How does a binder grip a site made mostly of loops, where hydrophobic side chains lie among acidic ones and exposed backbone? It must cover the greasy surfaces without leaving polar groups buried and unpaired. That is the problem posed to a nanobody by bacterial NGG1p interacting factor NIF3. All structures and binding effects here are computed predictions, not measurements.

Target sequence: MLKLIYYVPESHLESTKLAVFEVGAGGIGNYEQCAWQVKGIGQFKPVKGANPFIGQVNELEKLEEWRVETIVPEEKASAVAKALQASHPYEEPAFEFIQILAFD

Starting nanobody: QVQLVESGGGVVQPGRSLRLSCAASGFDFKINAMGWYRQAPGKQRELVASIIELIGYINYADSVKGRFTISRDNSKNTMYLQMNSLKPEDTAVYYCATTRLLAGGRDTEVHWGQGTQVTVSS

Co-folded model of the target and the binder:
Amino acid sequence: MLKLIYYVPESHLESTKLAVFEVGAGGIGNYEQCAWQVKGIGQFKPVKGANPFIGQVNELEKLEEWRVETIVPEEKASAVAKALQASHPYEEPAFEFIQILAFD
Amino acid sequence: QVQLVESGGGVVQPGRSLRLSCAASGFDFKINAMGWYRQAPGKQRELVASIIELIGYINYADSVKGRFTISRDNSKNTMYLQMNSLKPEDTAVYYCATTRLLAGGRDTEVHWGQGTQVTVSS
């Protein structure tokens, strides 16, 4: 079992969740669409070689975004990643899969 | 196919105003970052203003802040640059530009219009 963590602007928060749920994310027993989300502040600093539309080279930029966490069966991970990328407004969204270990 | 067509350039006296238009097609106007860049002879192309409706972001270069206003009309897929109190140093070719953002504000392939000349001289 994997945990999907991804970041998205508020405008696409609900639509990206729906997209990943439809292909196998968020199922826990007899419950569907299981997820956790938090509004936060992402930051980045463009450096020489970047052509930023946001901010300026060598200046720290901060933007509001949402972090979403949901569980994914390993066999569904490829389909979930594709659904996230297709529904996400960014060309290359930020996301990771983390392996969940179960202990007694 | 991405198309960006600028219009509204011309020759004006200092202190006057111009309004540039950028008609856009071939991409999602509400998702892509949009911007105006300019290039004076012998200088590097520089950002003048950007507007990113997706995240509610507008930015201006320090040299134009308070004088220029970027805006958009989603019903016409058109971006505008209102340029007030024009100065000789605003003389440049002005380009409309668009890109789809990556995480972390990295650019993808930037698409450019053909440019429109703005000349401010007495």

Numbering is sequential along each chain, with no antibody scheme. Every substitution is in the binder, and each mutant is built on and compared with the current lead, initially the starting nanobody.

Does T99A weaken the interaction with the target?

Prediction: No, the interaction tightens. In CDR3, threonine and alanine both rest against the target's Phe53, so a small, nonpolar side chain may simply suit that ring better. T99A is carried forward.

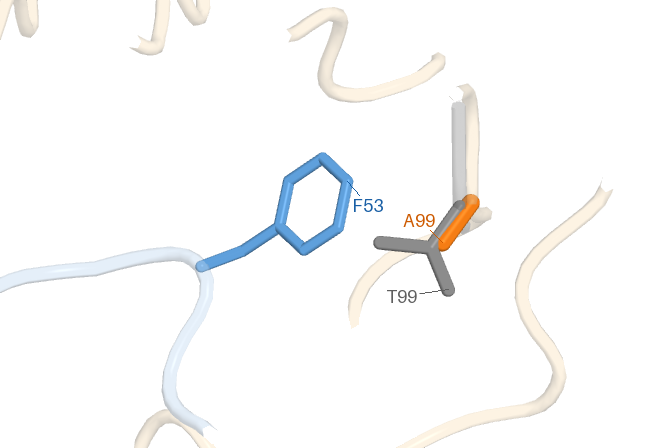
T99A beside target Phe53, with the old side chain gray, the new one orange and target residues blue. Dashes in these pictures mark polar contacts in a single prediction; some don't hold up in repeat predictions, and the text doesn't count them.

How does the G105L mutant compare with the current lead in affinity?

Prediction: It falls short. This CDR3 glycine only grazes target Phe44 and Ile54. Leucine presses against both, plus target Leu63 and Tyr90, while binder Asp107 meets target Pro52. The added contacts do not explain the loss; perhaps the loop needs glycine's flexibility.

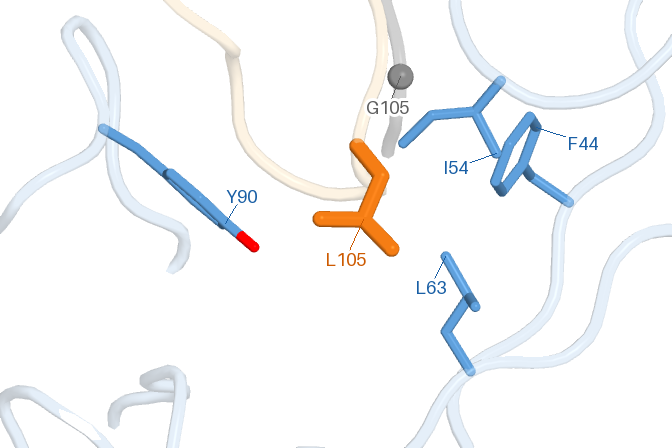
G105L with target Phe44, Ile54, Leu63 and Tyr90.

Would you expect A97L to destabilise the complex?

Prediction: Yes, it is likely destabilised. Either residue at this CDR3 position touches target Phe53, but with leucine the binder's framework Tyr37 loses its contact with that ring, which suggests crowding.

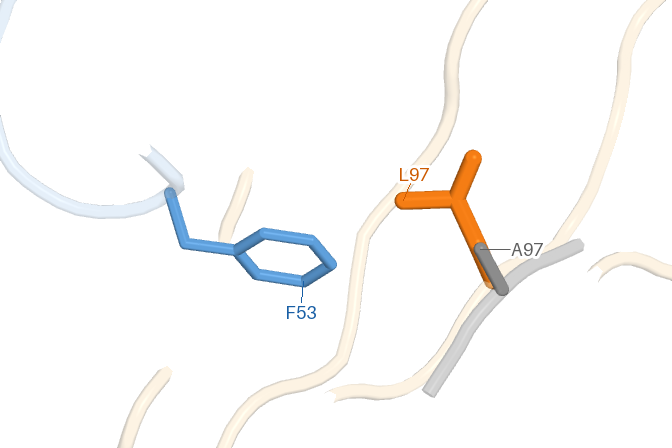
A97L beside target Phe53.

Is it correct to say that R106V outperforms the current lead?

Prediction: No, it underperforms. Arg106 in CDR3 forms a salt bridge with target Glu92. Valine instead lies against target Asn51, Phe53 and Ile54, and binder Tyr37 and Leu47 meet target Pro52. This rearrangement apparently cannot repay the lost charge pair.

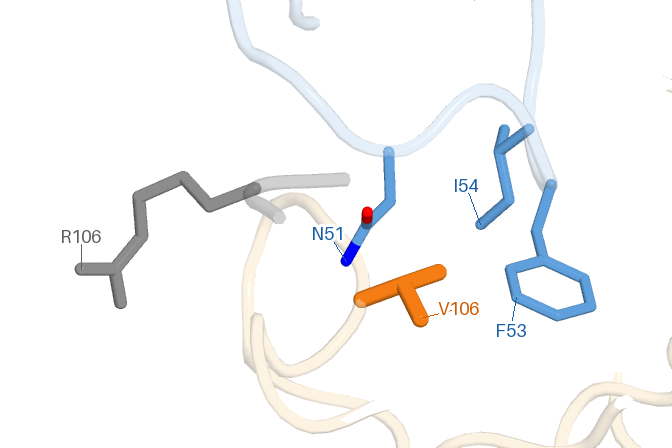
R106V with target Asn51, Phe53 and Ile54, the old binder laid onto the new pose.

In which direction does D107F shift affinity?

Prediction: Neither; affinity is likely about the same. The CDR3 aspartate skims target Asn51 and Pro52, whereas phenylalanine settles against target Phe53 and Ile54. The extra hydrophobic contact brings no evident benefit, and Asp107 stays.

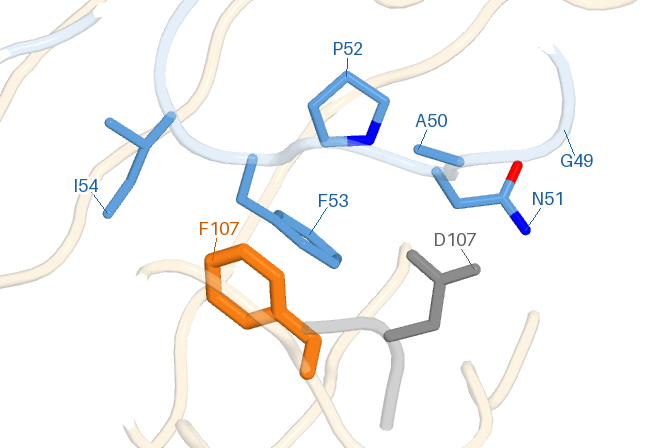
D107F with the target loop from Gly49 to Ile54.

Up, down or flat: binding after R100Y?

Prediction: Down. Arg100 in CDR3 hydrogen-bonds to the backbone of target Pro89 and lies along target Glu91. Tyrosine loses that bond and hardly reaches Glu91, so a flexible, positive side chain seems the better match.

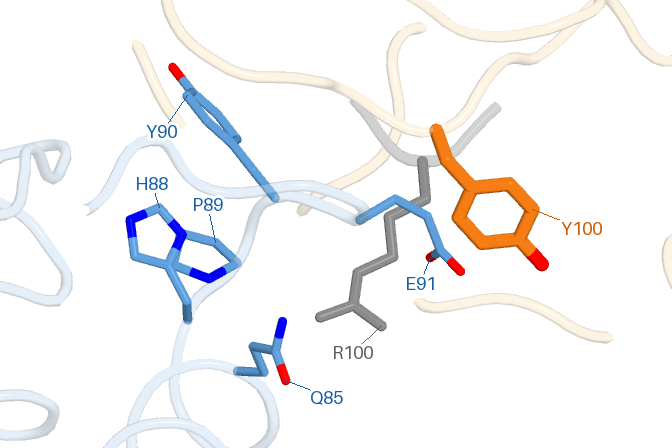
R100Y with target His88, Pro89, Tyr90 and Glu91.

Does L101Y weaken the interaction?

Prediction: Yes, severely. Leu101 in CDR3 nestles against target Ile54 and Tyr90, and its backbone bonds to that of target Glu91. The tyrosine mutant cannot be placed reliably on the target, so poor room for the larger, more polar ring is only an inference.

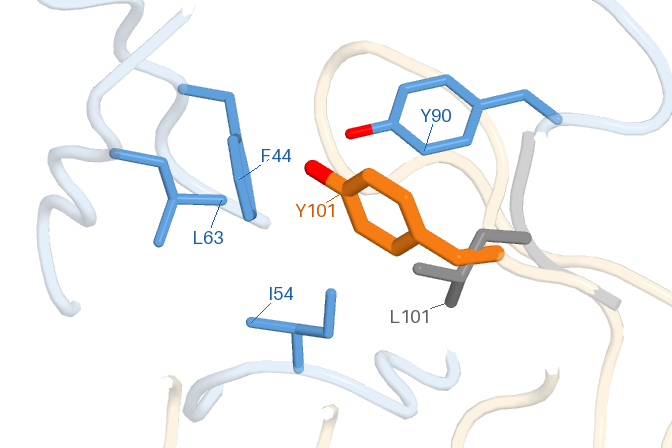
L101Y with target Phe44, Ile54, Leu63 and Tyr90.

How does a mutant carrying both N59S and R106E compare with the current lead?

Prediction: It falls far short. Asn59 in CDR2 only brushes target Gly55 and Gln56, while binder Arg106 pairs with target Glu92. No dependable model of the mutant complex emerges. Repulsion after the charge reversal is plausible, but neither substitution can be blamed alone.

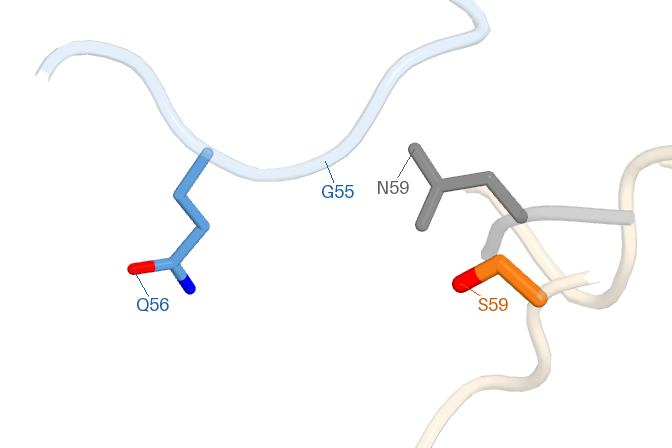
N59S with target Gly55 and Gln56.

Would you expect D107T to destabilise the complex?

Prediction: No, it is likely stabilised. Threonine exchanges aspartate's glancing contacts with target Asn51 and Pro52 for packing against target Phe53. Phenylalanine also reaches that ring without benefit, so threonine's compact, branched shape may matter. D107T joins the current lead.

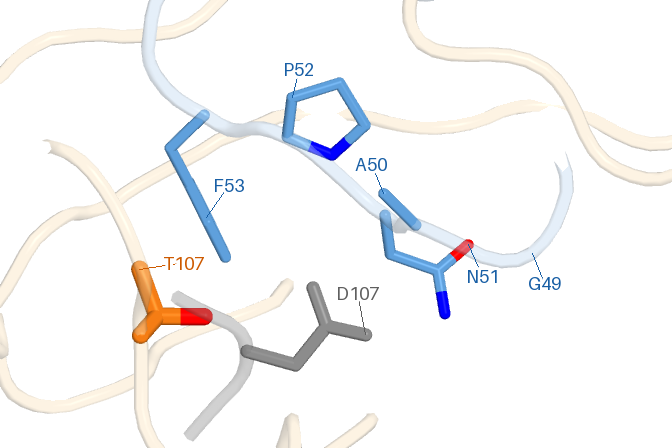
D107T with the target loop from Gly49 to Phe53.

Is it fair to say that I55Y outperforms the current lead?

Prediction: No, it underperforms. Ile55 in CDR2 touches target Pro9, Ile54 and Leu63. Tyrosine gives up Ile54 and hydrogen-bonds to target Glu65 and Tyr90. Those bonds may not cover the cost of stripping water from polar groups.

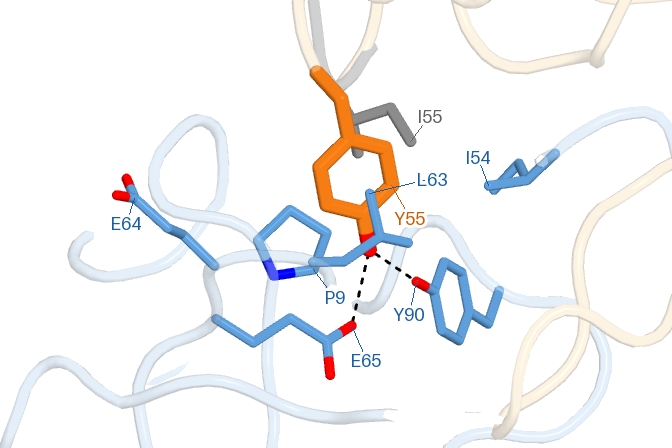
I55Y with target Pro9, Ile54, Leu63, Glu65 and Tyr90.

Which way does Y57R move affinity?

Prediction: Neither way, to any clear degree. Tyr57 in CDR2 leans on target Ile54 and bonds to the backbone of target Gly55. Arginine finds other target partners: Glu61 for a salt bridge, the Lys62 backbone for a hydrogen bond and Leu63 for packing. Meanwhile target Phe53 gains binder Ile52 but loses packing from Ser50 and Ala97. The changes seem to cancel, and Tyr57 stays.

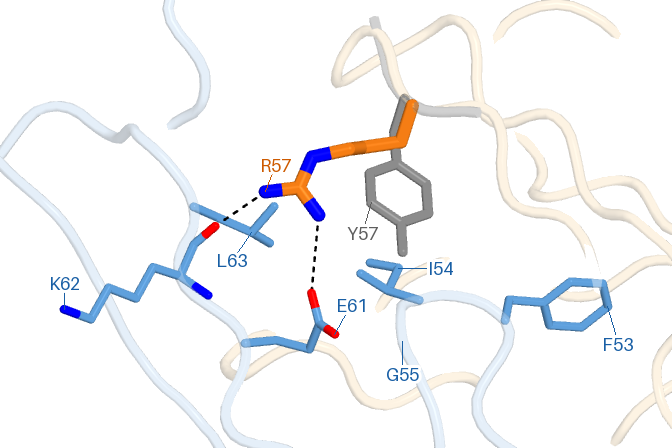
Y57R with target Ile54, Gly55, Glu61, Lys62 and Leu63.

Up, down or flat: binding after Y57K together with V110P?

Prediction: Up. Like arginine, lysine leaves target Ile54 and Gly55 for a salt bridge with Glu61, a bond to the Lys62 backbone and contact with Leu63. In CDR3, proline takes over valine's contact with target Phe53 and may stiffen the loop. This mutant cannot separate the two effects, and both substitutions are carried forward.

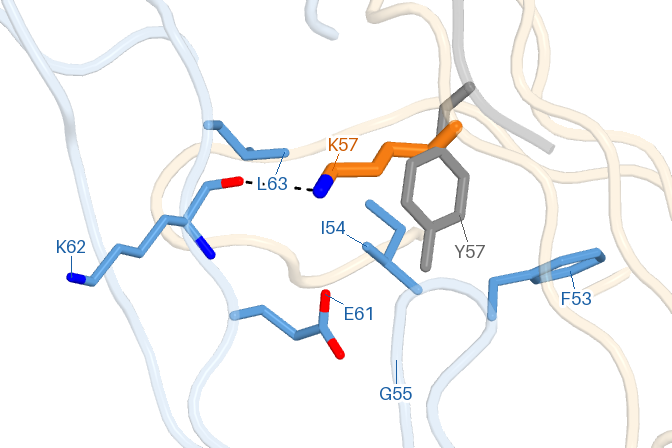
Y57K with target Ile54, Gly55, Glu61, Lys62 and Leu63.

Does L102I loosen the binder's hold?

Prediction: No, it tightens. Leucine in CDR3 contacts target Glu91 and Glu92. Isoleucine keeps only Glu92, but neighbouring binder Ala103 gains target Pro93. Branching nearer the backbone may seat this stretch better, and L102I enters the current lead.

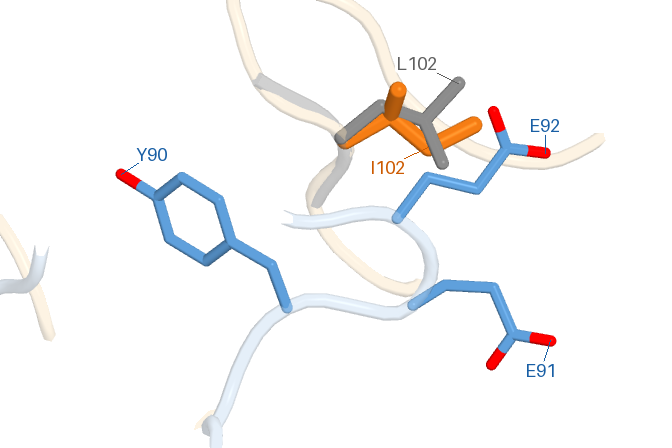
L102I with target Tyr90, Glu91 and Glu92.

How does R100T measure up against the current lead?

Prediction: It falls short. Binder Arg100 here bonds to the backbones of target Pro89 and Tyr90 and forms a salt bridge with target Glu91. Threonine retains only packing against Glu91. As with tyrosine, the lost polar contacts probably account for the decline.

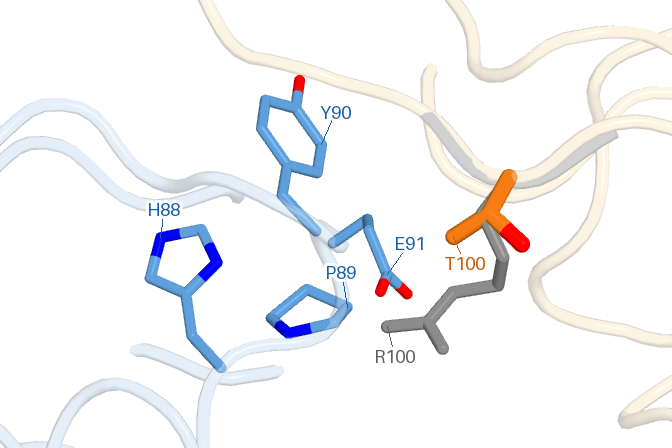
R100T with target His88, Pro89, Tyr90 and Glu91.

Would you expect N59L to destabilise the complex?

Prediction: No, stability likely stays about the same. Binder Asn59 now bonds to the target backbone at Phe53 and Gly55 and touches Ile54, whereas leucine merely rests on Gly55. The contacts do not explain this tolerance. Asn59 is retained.

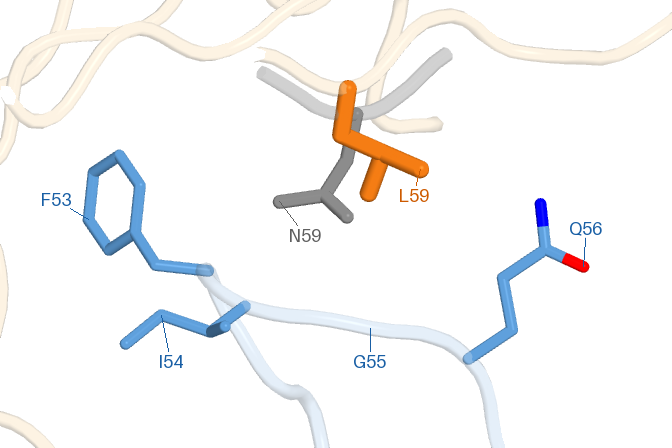
N59L with target Phe53, Ile54, Gly55 and Gln56.

Is it correct to say that G56D outperforms the current lead?

Prediction: No, the two are on par. Neither glycine nor aspartate at this CDR2 position makes lasting contact with the target, which probably leaves the new charge little to affect. Gly56 stays.

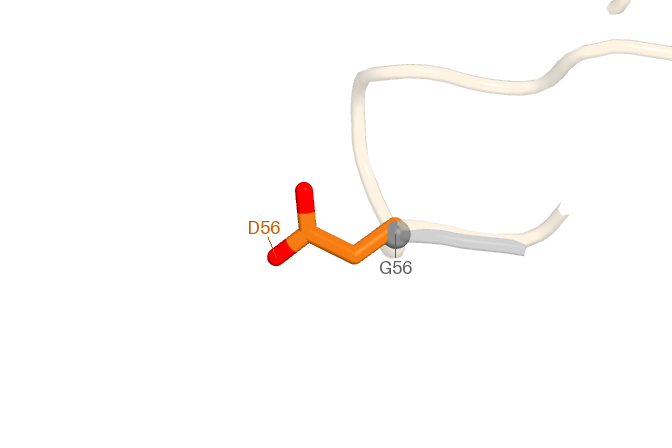
G56D, with no target residue close enough to be drawn.

In which direction does G105E shift affinity?

Prediction: Downward. Where glycine skims target Phe44 and Ile54, glutamate presses against Phe44 and the like-charged target Glu61. Binder Ile102 gains backbone bonds, but binder Ser50 and Tyr60 lose hydrogen bonds to the target. Repulsion may contribute, though leucine's similar outcome points to a broader preference for glycine.

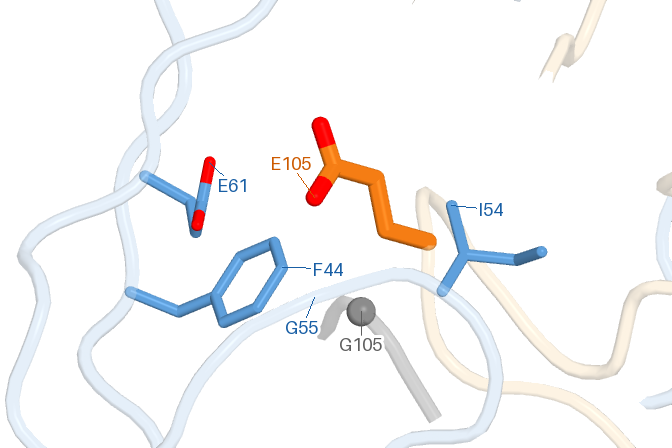
G105E with target Phe44, Ile54, Gly55 and Glu61.

Up, down or flat: binding after K57Y?

Prediction: Flat. The restored tyrosine trades target Glu61 and Lys62 for Ile54 and the Gly55 backbone. The two arrangements appear equivalent, which suggests that V110P supplies the earlier joint gain. Lys57 stays.

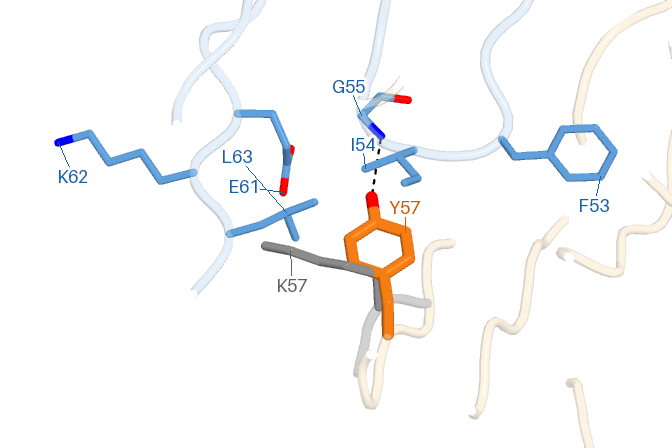
K57Y with target Ile54, Gly55, Glu61 and Lys62.

Does L54W weaken the interaction?

Prediction: Yes, greatly. Leu54 in the binder's CDR2 fits against target Pro9, Pro89 and Tyr90. Tryptophan keeps the prolines but loses Tyr90, and binder Ile55 shifts from target Ile54 to Pro9 and Leu63. The indole is probably too bulky for this spot, and Leu54 stays.

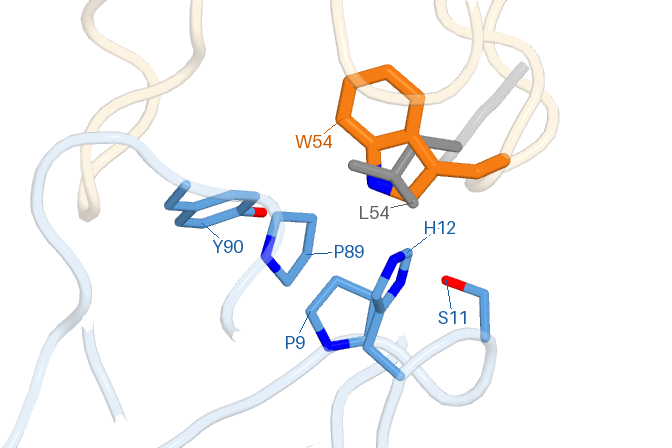
L54W with target Pro9, Ser11, His12, Pro89 and Tyr90.

The best design overall carries Y57K, T99A, L102I, D107T and V110P. It is predicted to bind far better than the starting nanobody, and its interface is modelled with confidence.

Final sequence: QVQLVESGGGVVQPGRSLRLSCAASGFDFKINAMGWYRQAPGKQRELVASIIELIGKINYADSVKGRFTISRDNSKNTMYLQMNSLKPEDTAVYYCATARLIAGGRTTEPHWGQGTQVTVSS

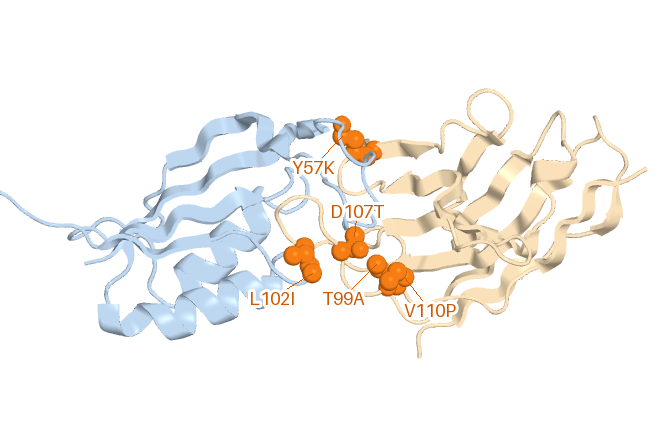
The final complex, with the target pale blue, the binder pale orange and side chains that differ from the start as orange spheres.

What, then, does this target want? Around its Phe53, the predictions favor compact binder residues: Ala97, Ala99, Thr107 and probably Pro110, alongside framework Tyr37. Against the target's Pro9, Ile54, Pro89 and Tyr90, they favor aliphatic side chains over aromatic ones at binder positions 54, 55 and 101.

Along the target's acidic Glu91 and Glu92, they favor arginine at binder positions 100 and 106, isoleucine at 102, and backbone hydrogen bonds from 101 and 103. Binder position 105 fares best as glycine, while 56, 57 and 59 tolerate the alternatives tried. The predictions argue against adding bulk at snug positions, removing those arginines or placing an acid beside the target's glutamates, even when the substitution brings new contacts.